# Refining a minibinder against a bacterial phosphatase domain

The target is a tyrosine specific protein phosphatase domain-containing protein from the Terrabacteria group.

Target sequence: MDAPTPESYWVDPGRLLAGKYPGAIDPAGMEAKLPLLLAGGVTLFVDLTQDYELGPYAHLVDGAARHVRMSIPDMGVTTPDQMRRTLDVIDRERDRGGLPYVHCWGGAGRTGTVVGCWLVRHGLDGAEALRRITALRAGSPELWLDSPQTDAQRAMVRAWREPA

The site consists mostly of loops around the target's Cys104 and Arg110. Hydrophobic Ile25, Trp105 and Trp144 share this surface with acidic Asp26, Glu53, Asp74 and Glu142, and the starting design is a helical minibinder of 66 residues.

Starting sequence: MDLKKLLKSDIFLQIAYKAIKKLPSAGFTKEELEEIKEFVEEHGEYHFGSEKVAKEFEELLDEALK

A model of the two together, with the target as the first chain:
């Protein structure tokens, strides 16, 4: 099953999609990519960007899909409780038959951290989750970019345990 | 400052683009501008999601390097 855009990849085919910010810095680029993700069946955009990074796109998908911001600092991590909430948002959408799309700007650092923790929640150990992300992104035009990007991000994945 | 690491971050290139568009060198050294230019030439289109913006930024960097 091919992903809806070259900058996206299936974490769980038909059930969880991840990748880059679904638009561009300019309005014309924004209009090019969002329809492809909607046509691919995305029902919820899980947006890991800070609200100051770029202009919003939520208004462009309103009526077709929902948008939720679960911000993580660029090149950073979040708290265990906030990561758990993010994974819960993802899994609740999947449970209701929807298709969540998890993204930051680049689709590697913050997105890789969330995907990694999700994989651990769903049965992989941390090291296997990190290897799985590399394999899932094998077709990416940005393979030169590690996913996750930082030691702290990788450590969060490796050590992921659900908080009490 | 490790510019190589900053260039891989999600927000640095966006901030640099906006700053250089407003004020040509934006406080970057010639060496830093050259490093930013090399990165944008190779990765800018995918980073910004726009060939137009990437080419505009390359032109701004060329002008700042004069």
């Amino acid at each position: 099953m091919d992903a809806p855009t070259p900058e996206s990849y299936w974490v769980d085919p038909g059930r969880l999609l991840a990748g880059k910010y679904p638009g561009a810095i300019d309005p014309a680029g924004m209009e090019a990519k969002l329809p492809l993700l909607l046509a691919g069946g995305v029902t919820l955009f899980v947006d890991l960007t800070q609200d100051y990074e770029l202009g919003p796109y939520a208004h462009l998908v309103d009526g077709a899909a929902r948008h939720v911001r679960m911000s993580i600092p660029d090149m950073g991590v979040t708290t265990p409780d906030q990561m758990r909430r993010t994974l819960d948002v993802i899994d609740r959408e999947r449970d209701r038959g929807g298709l969540p799309y998890v993204h930051c700007w680049g689709g590697a650092g913050r997105t890789g951290t969330v995907v990694g923790c999700w994989l651990v929640r769903h049965g992989l150990d941390g090291a296997e989750a990190l290897r799985r992300i590399t394999a899932l992104r094998a077709g990416s035009p940005e393979l030169w970019l590690d996913s996750p990007q930082t030691d702290a991000q990788r450590a969060m994945v490796r050590a992921w345990r659900e908080p009490a | 400052m490790d510019l190589k690491k900053l260039l891989k971050s999600d927000i640095f290139l966006q901030i640099a683009y906006k700053a250089i568009k407003k004020l040509p060198s934006a406080g970057f050294t010639k060496e830093e501008l050259e490093e930013i230019k090399e990165f944008v030439e190779e990765h800018g289109e995918y980073h910004f999601g726009s060939e137009k913006v990437a080419k505009e930024f390359e032109e701004l960097l060329d002008e700042a390097l004069k």

All structures and binding outcomes here come from prediction rather than measurement. Each round mutates the parent sequence, meaning the best binder so far.

## Round 1: H47E/F48L

In the binder's third helix, His47 hydrogen-bonds to and packs against target Trp105, while Phe48 meets target Ile25 through packing and a backbone hydrogen bond. Predicted binding by H47E/F48L trails that of the parent sequence, which is kept.

The variant has no reliable placement on the target. Glutamate may be unwelcome near target Glu142, but the two mutations cannot be judged separately.

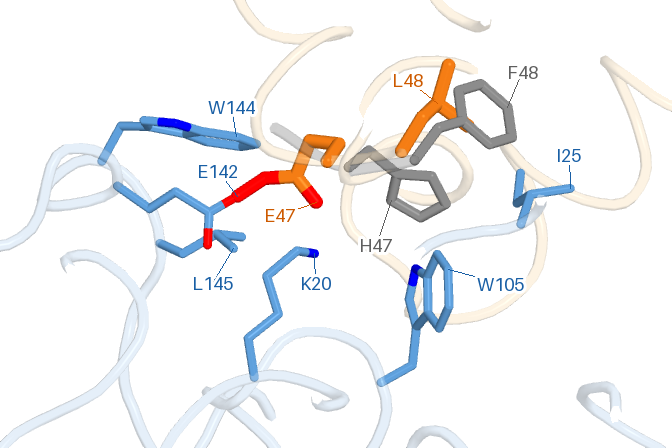
H47E/F48L near target Ile25, Trp105 and Glu142, with old side chains gray, new ones orange and target residues blue. The close-ups each come from a single predicted structure, whose polar contacts are dashed; a bond that most other predictions lack is treated as absent in the text.

## Round 2: K18E/H47R

Binder Lys18, in the second helix, grazes target Glu53 and Leu54, while His47 engages target Trp105. Carrying K18E/H47R, the design is predicted to bind more strongly, and it becomes the parent sequence.

Arg47 lies against target Trp144 and Leu145, and both packs and makes a backbone hydrogen bond with Glu142. Glu18 has no lasting contact. Elsewhere, binder Ser9 and Gly49 gain hydrogen bonds to target Asp74 and Lys33, respectively, though Asp10 loses one to target Trp105. A long, positive side chain plausibly suits this partly acidic, partly hydrophobic patch, but either mutation could be responsible.

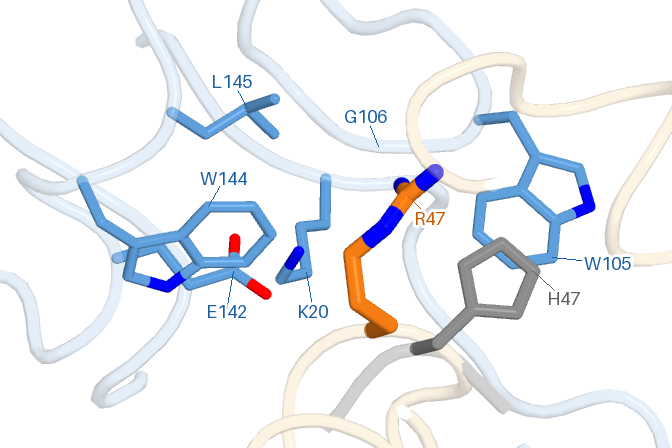
H47R among target Trp105, Glu142, Trp144 and Leu145.

## Round 3: D10E/L13P/F39W/H43F

Binder Asp10 forms a salt bridge with target Arg110, and Leu13 touches target Trp105. Phe39 and His43 rest against target Trp144, the histidine adding a hydrogen bond. The model says D10E/L13P/F39W/H43F greatly weakens the interface, so it is dropped.

No convincing complex emerges. Proline may disrupt the second helix, although the other mutations also alter interface residues.

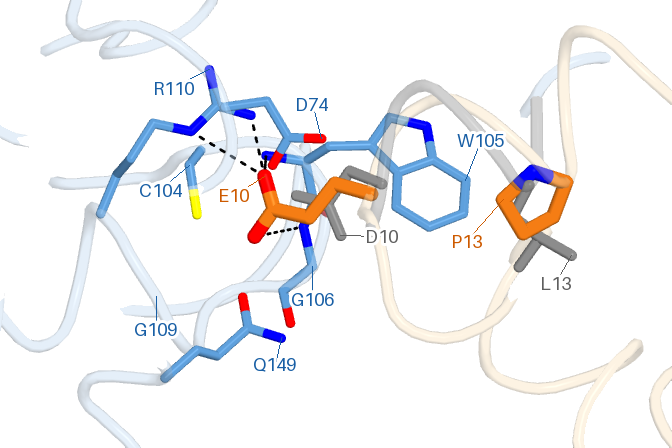
D10E/L13P near target Asp74, Trp105 and Arg110.

## Round 4: D10E/I11S

Besides its salt bridge, binder Asp10 hydrogen-bonds to the backbone of target Gly106. Ile11 sits against target Tyr52, Glu53 and Asp74. The computed effect of D10E/I11S is to weaken binding sharply, and the parent sequence stays.

The binder's position becomes uncertain. Glutamate may be too long for the pocket that holds aspartate, or serine too small to replace isoleucine's packing.

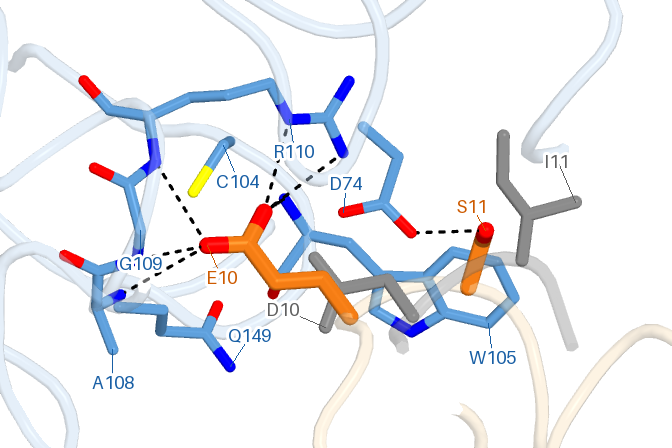
D10E/I11S beside target Asp74, Cys104, Trp105 and Arg110.

## Round 5: M1K/I11E/Q14E/F48L

Binder Met1 has no stable contact, while Ile11 touches target Tyr52, Glu53 and Asp74. Gln14 hydrogen-bonds to target Trp105, and Phe48 leans on target Ile25 and Trp105. Modelled with the target, M1K/I11E/Q14E/F48L seems a much weaker binder and is set aside.

Its contacts cannot be read with confidence. One likely problem is repulsion, since the new glutamates would face an already acidic surface.

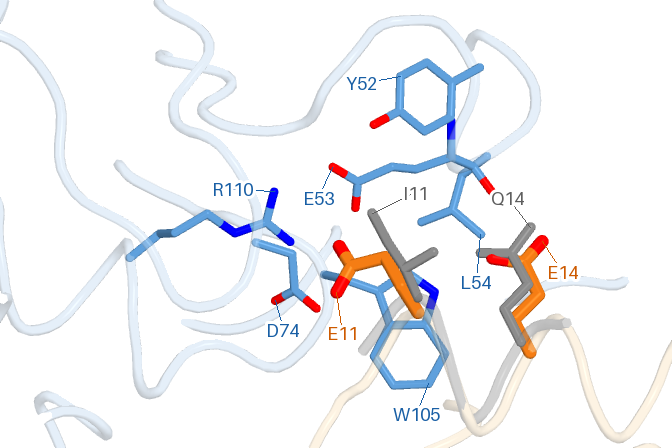
I11E/Q14E laid onto the parent's pose, near target Glu53, Asp74 and Trp105.

## Round 6: M1K/L3I/K5E/E34K

Binder Met1, Leu3 and Lys5 lie at the amino end, and Glu34 in the third helix. None touches the target consistently. Relative to the parent sequence, M1K/L3I/K5E/E34K makes the predicted interaction much stronger, and all four mutations carry forward.

The new residues also stay off the interface, but binder Gln14 gains hydrogen bonds to target Glu53 and the Leu54 backbone, plus packing against Leu54. The effect is presumably indirect, and the contacts do not explain how it arises.

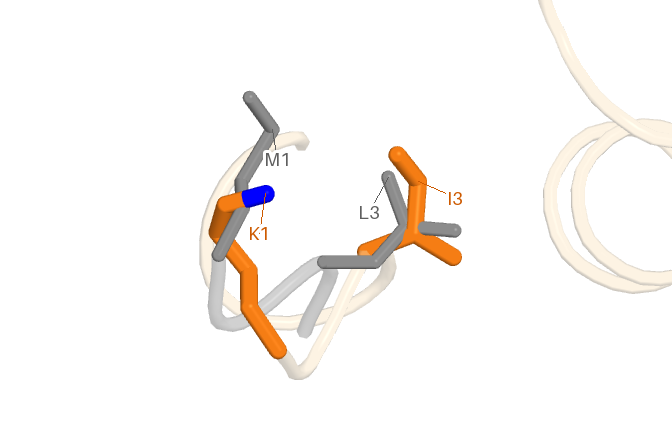
M1K/L3I, with no target residue close enough to draw.

## Round 7: K8S/F48Y

Binder Lys8, in the first helix, lies along target Trp144 and Leu145 and makes a backbone hydrogen bond to Gln149. Phe48 touches target Ile25 and Trp105. Predicted binding by K8S/F48Y falls far behind that of the parent sequence, which is retained.

Ser8 keeps the backbone bond but loses the packing, while Tyr48 keeps phenylalanine's partners. Binder Gln14 also loses its recent gains. Lysine's long hydrocarbon stem may be valuable here, though tyrosine's hydroxyl could share the blame.

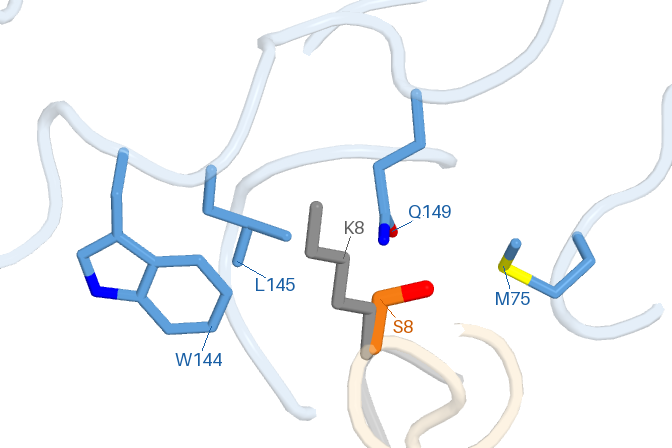
K8S beside target Trp144, Leu145 and Gln149.

## Round 8: E18G/F48L

In the parent sequence, Glu18 now rests against target Leu54, and Phe48 against target Ile25 and Trp105. Carrying E18G/F48L, the design is expected to bind more strongly and takes over as the parent sequence.

Gly18 makes no regular contact. Leu48 leaves target Trp105 but packs against Ile25 and hydrogen-bonds with it backbone to backbone. Binder Leu13 also reaches Ile25, and Lys21 forms a salt bridge with target Asp26, which loses its hydrogen bond to binder Ser50. Shedding an acid near an acidic surface, trimming position 48, or both may let the binder settle better. F48L also appeared in rounds 1 and 5, so a losing combination does not condemn each of its members.

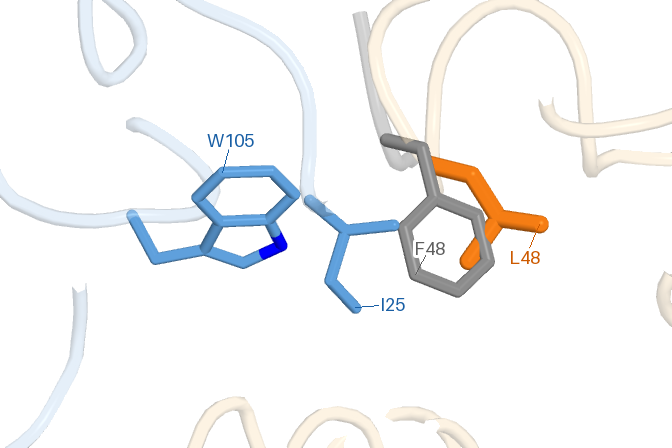
F48L beside target Ile25 and Trp105.

## Round 9: K8R/L13P/Y17Q/Y46F

Binder Lys8 contacts target Trp144 and Leu145. Leu13 and Tyr17 cover target Ile25, with Tyr17 hydrogen-bonding to target Asp26, while Tyr46 lies against target Glu7, Pro141 and Glu142. According to the model, K8R/L13P/Y17Q/Y46F severely weakens the interface, and it is discarded.

No dependable binding arrangement appears. As in round 3, proline within a helix is a suspect, but it is never tested alone.

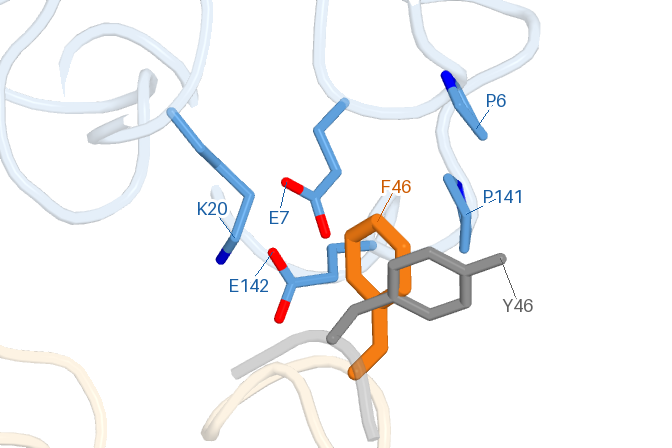
Y46F near target Glu7, Lys20, Pro141 and Glu142.

## Round 10: L48Q/S50A

Binder Leu48 holds target Ile25, while Ser50, in the following loop, only brushes target Ala24. What L48Q/S50A does to predicted binding is weaken it greatly, so the parent sequence stands.

The model cannot place this variant securely. Since Ser50 makes so little contact, polar glutamine against a hydrophobic partner seems the likelier cause.

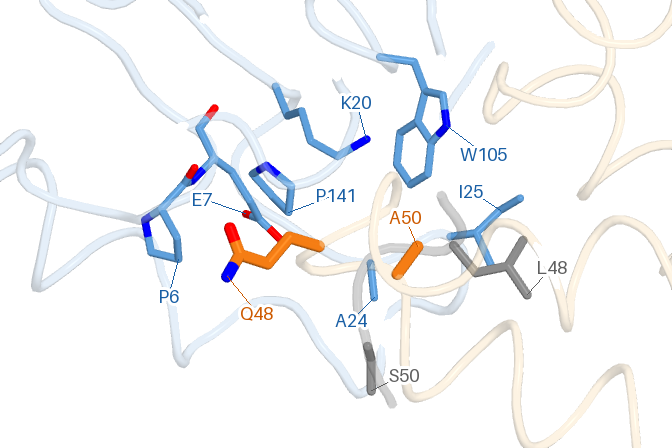
L48Q/S50A laid onto the parent's pose, near target Ala24, Ile25 and Trp105.

## Round 11: I11T/K21M

Binder Ile11 packs against target Glu53 and Asp74, and Lys21 pairs with target Asp26. In the modelled complex, I11T/K21M appears to bind far more weakly and is not kept.

Thr11 adds a hydrogen bond to target Asp74 but loses Glu53, and uncharged Met21 gives up the salt bridge. Binder Leu13, Gln14 and Arg47 lose contacts too. The added bond apparently cannot repay these losses.

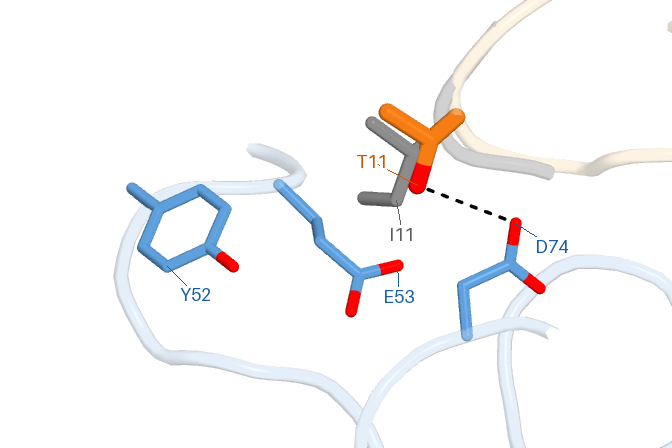
I11T beside target Tyr52, Glu53 and Asp74.

## Round 12: I11D/R47S

Binder Ile11 faces target Glu53 and Asp74. Arg47 rests on target Trp144, with backbone hydrogen bonds to Trp105 and Glu142. Compared with the parent sequence, I11D/R47S makes the computed interaction much weaker and is rejected.

The bound arrangement is unresolved. Aspartate probably repels the neighboring target acids, while serine lacks arginine's reach.

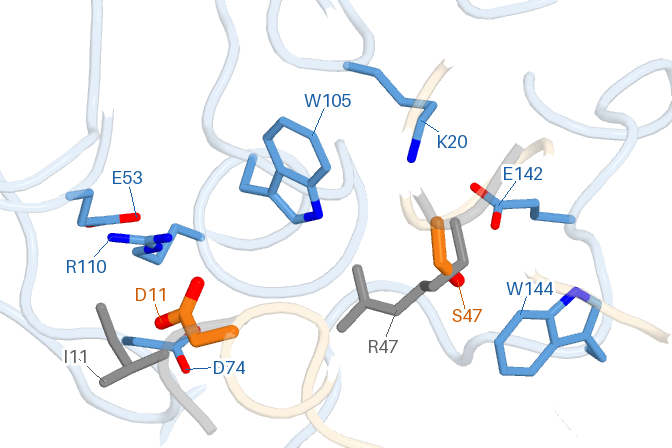
I11D/R47S laid onto the parent's pose, near target Glu53, Asp74, Glu142 and Trp144.

## Round 13: I11K/H43I/G49W/V53I

Binder Ile11 touches target Glu53 and Asp74, and His43 hydrogen-bonds to target Trp144. Gly49 bonds through its backbone to target Lys33, and Val53, in the fourth helix, meets target Asp26. Predicted binding by I11K/H43I/G49W/V53I lags far behind that of the parent sequence, which remains.

No trustworthy complex results. Lysine might complement the nearby acids, but lost isoleucine packing or a bulky tryptophan in the loop could outweigh that.

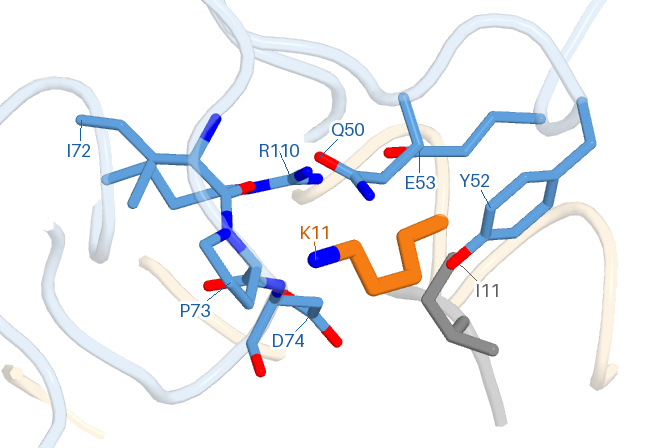
I11K laid onto the parent's pose, near target Tyr52, Glu53 and Asp74.

## Round 14: K8L/S9I/Y17H/L48I

Binder Lys8 lies along target Trp144 and Leu145, Ser9 hydrogen-bonds to target Asp74, and Tyr17 and Leu48 both touch target Ile25. With K8L/S9I/Y17H/L48I, the design is predicted to be a far weaker binder and goes no further.

Its placement is too uncertain to reveal a cause. Isoleucine cannot reproduce serine's side-chain hydrogen bond, and its branch near the backbone may fit position 48 poorly.

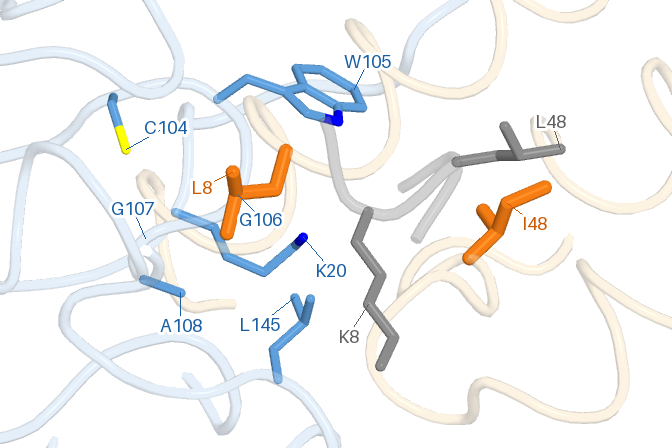
K8L/L48I with target Lys20, Trp105 and Leu145.

## Round 15: Q14K/V53T

Binder Gln14 hydrogen-bonds to target Glu53 and packs against it and Leu54. Binder Val53 touches target Asp26. The model says Q14K/V53T weakens the interface considerably, leaving the parent sequence in place.

Lys14 stays against target Glu53 but bonds to its backbone, forms no salt bridge and loses Leu54. Thr53 only skims target Ala24, Ile25 and Asp26. Reduced packing may contribute, though these modest changes do not fully explain so large a drop.

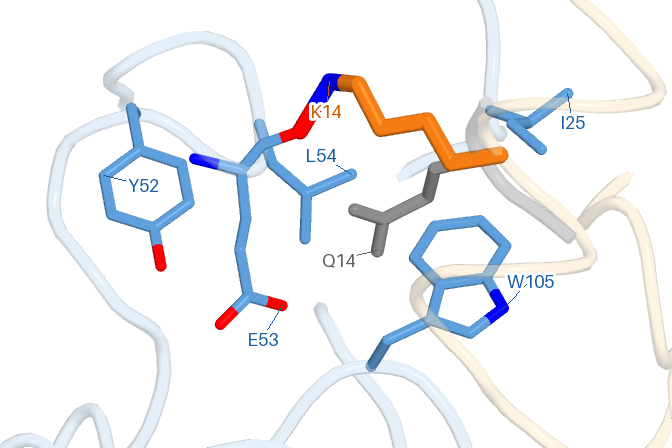
Q14K near target Glu53, Leu54 and Trp105.

## Round 16: Q14E/L48I

Binder Gln14 engages target Glu53 and Leu54, while Leu48 packs and hydrogen-bonds with target Ile25. The predicted effect of Q14E/L48I is much weaker binding, so neither mutation is adopted.

The variant finds no well-defined position. Glutamate would replace a hydrogen-bond donor with a negative charge beside target Glu53, and isoleucine's shape may again be a handicap.

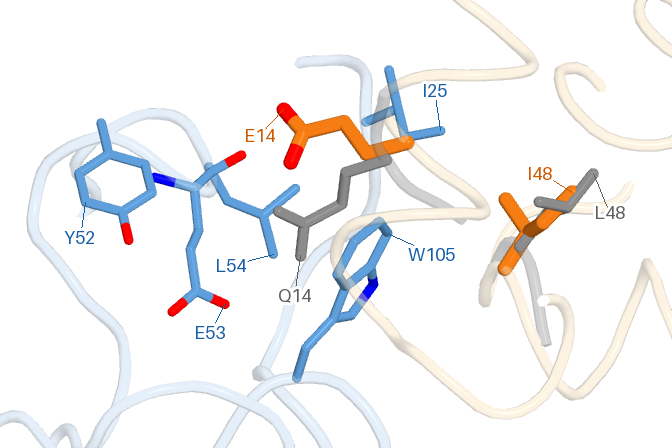
Q14E/L48I near target Ile25, Glu53 and Leu54.

## What this target wants from a binder

The best design is the one from round 8, predicted to bind far better than the start and modelled with a confident interface. Its net mutations are M1K/L3I/K5E/K18G/E34K/H47R/F48L.

Final sequence: KDIKELLKSDIFLQIAYGAIKKLPSAGFTKEELKEIKEFVEEHGEYRLGSEKVAKEFEELLDEALK

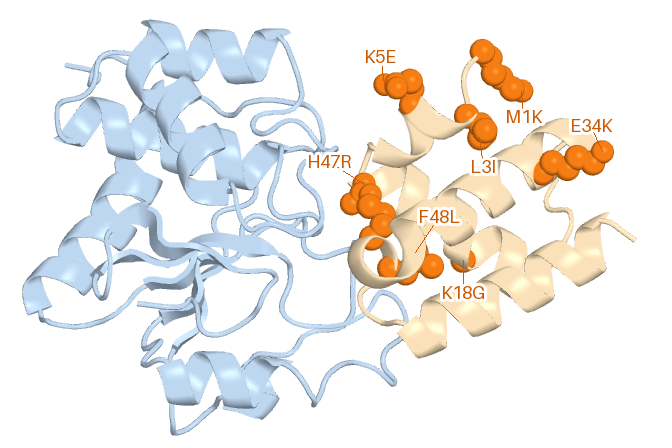
The final complex, with the target pale blue, the binder pale orange and side chains that differ from the start as orange spheres.

Every round combines mutations, so preferences at single positions are inferences. At the center of the site, the predictions favor a short acid at binder position 10 to meet target Arg110, flanked by a small hydrogen-bonding residue at 9 and hydrophobic isoleucine at 11. A neutral amide at 14 suits target Glu53 and Leu54.

Around target Ile25, they favor hydrophobic packing from binder Leu13, Tyr17 and Leu48, with positive Lys21 and nonpolar Val53 meeting target Asp26. Around target Trp144, they favor the long side chains of binder Lys8 and Arg47 and the rings of Phe39 and His43, with Tyr46 against target Pro141. Binder Gly49 offers its backbone to target Lys33, and positions away from the interface also deserve testing.

The predictions argue against acids at binder positions 11, 14 and 47, a longer acid at 10, proline at 13, serine in place of the long side chains at 8 or 47, and glutamine, tyrosine or isoleucine at 48.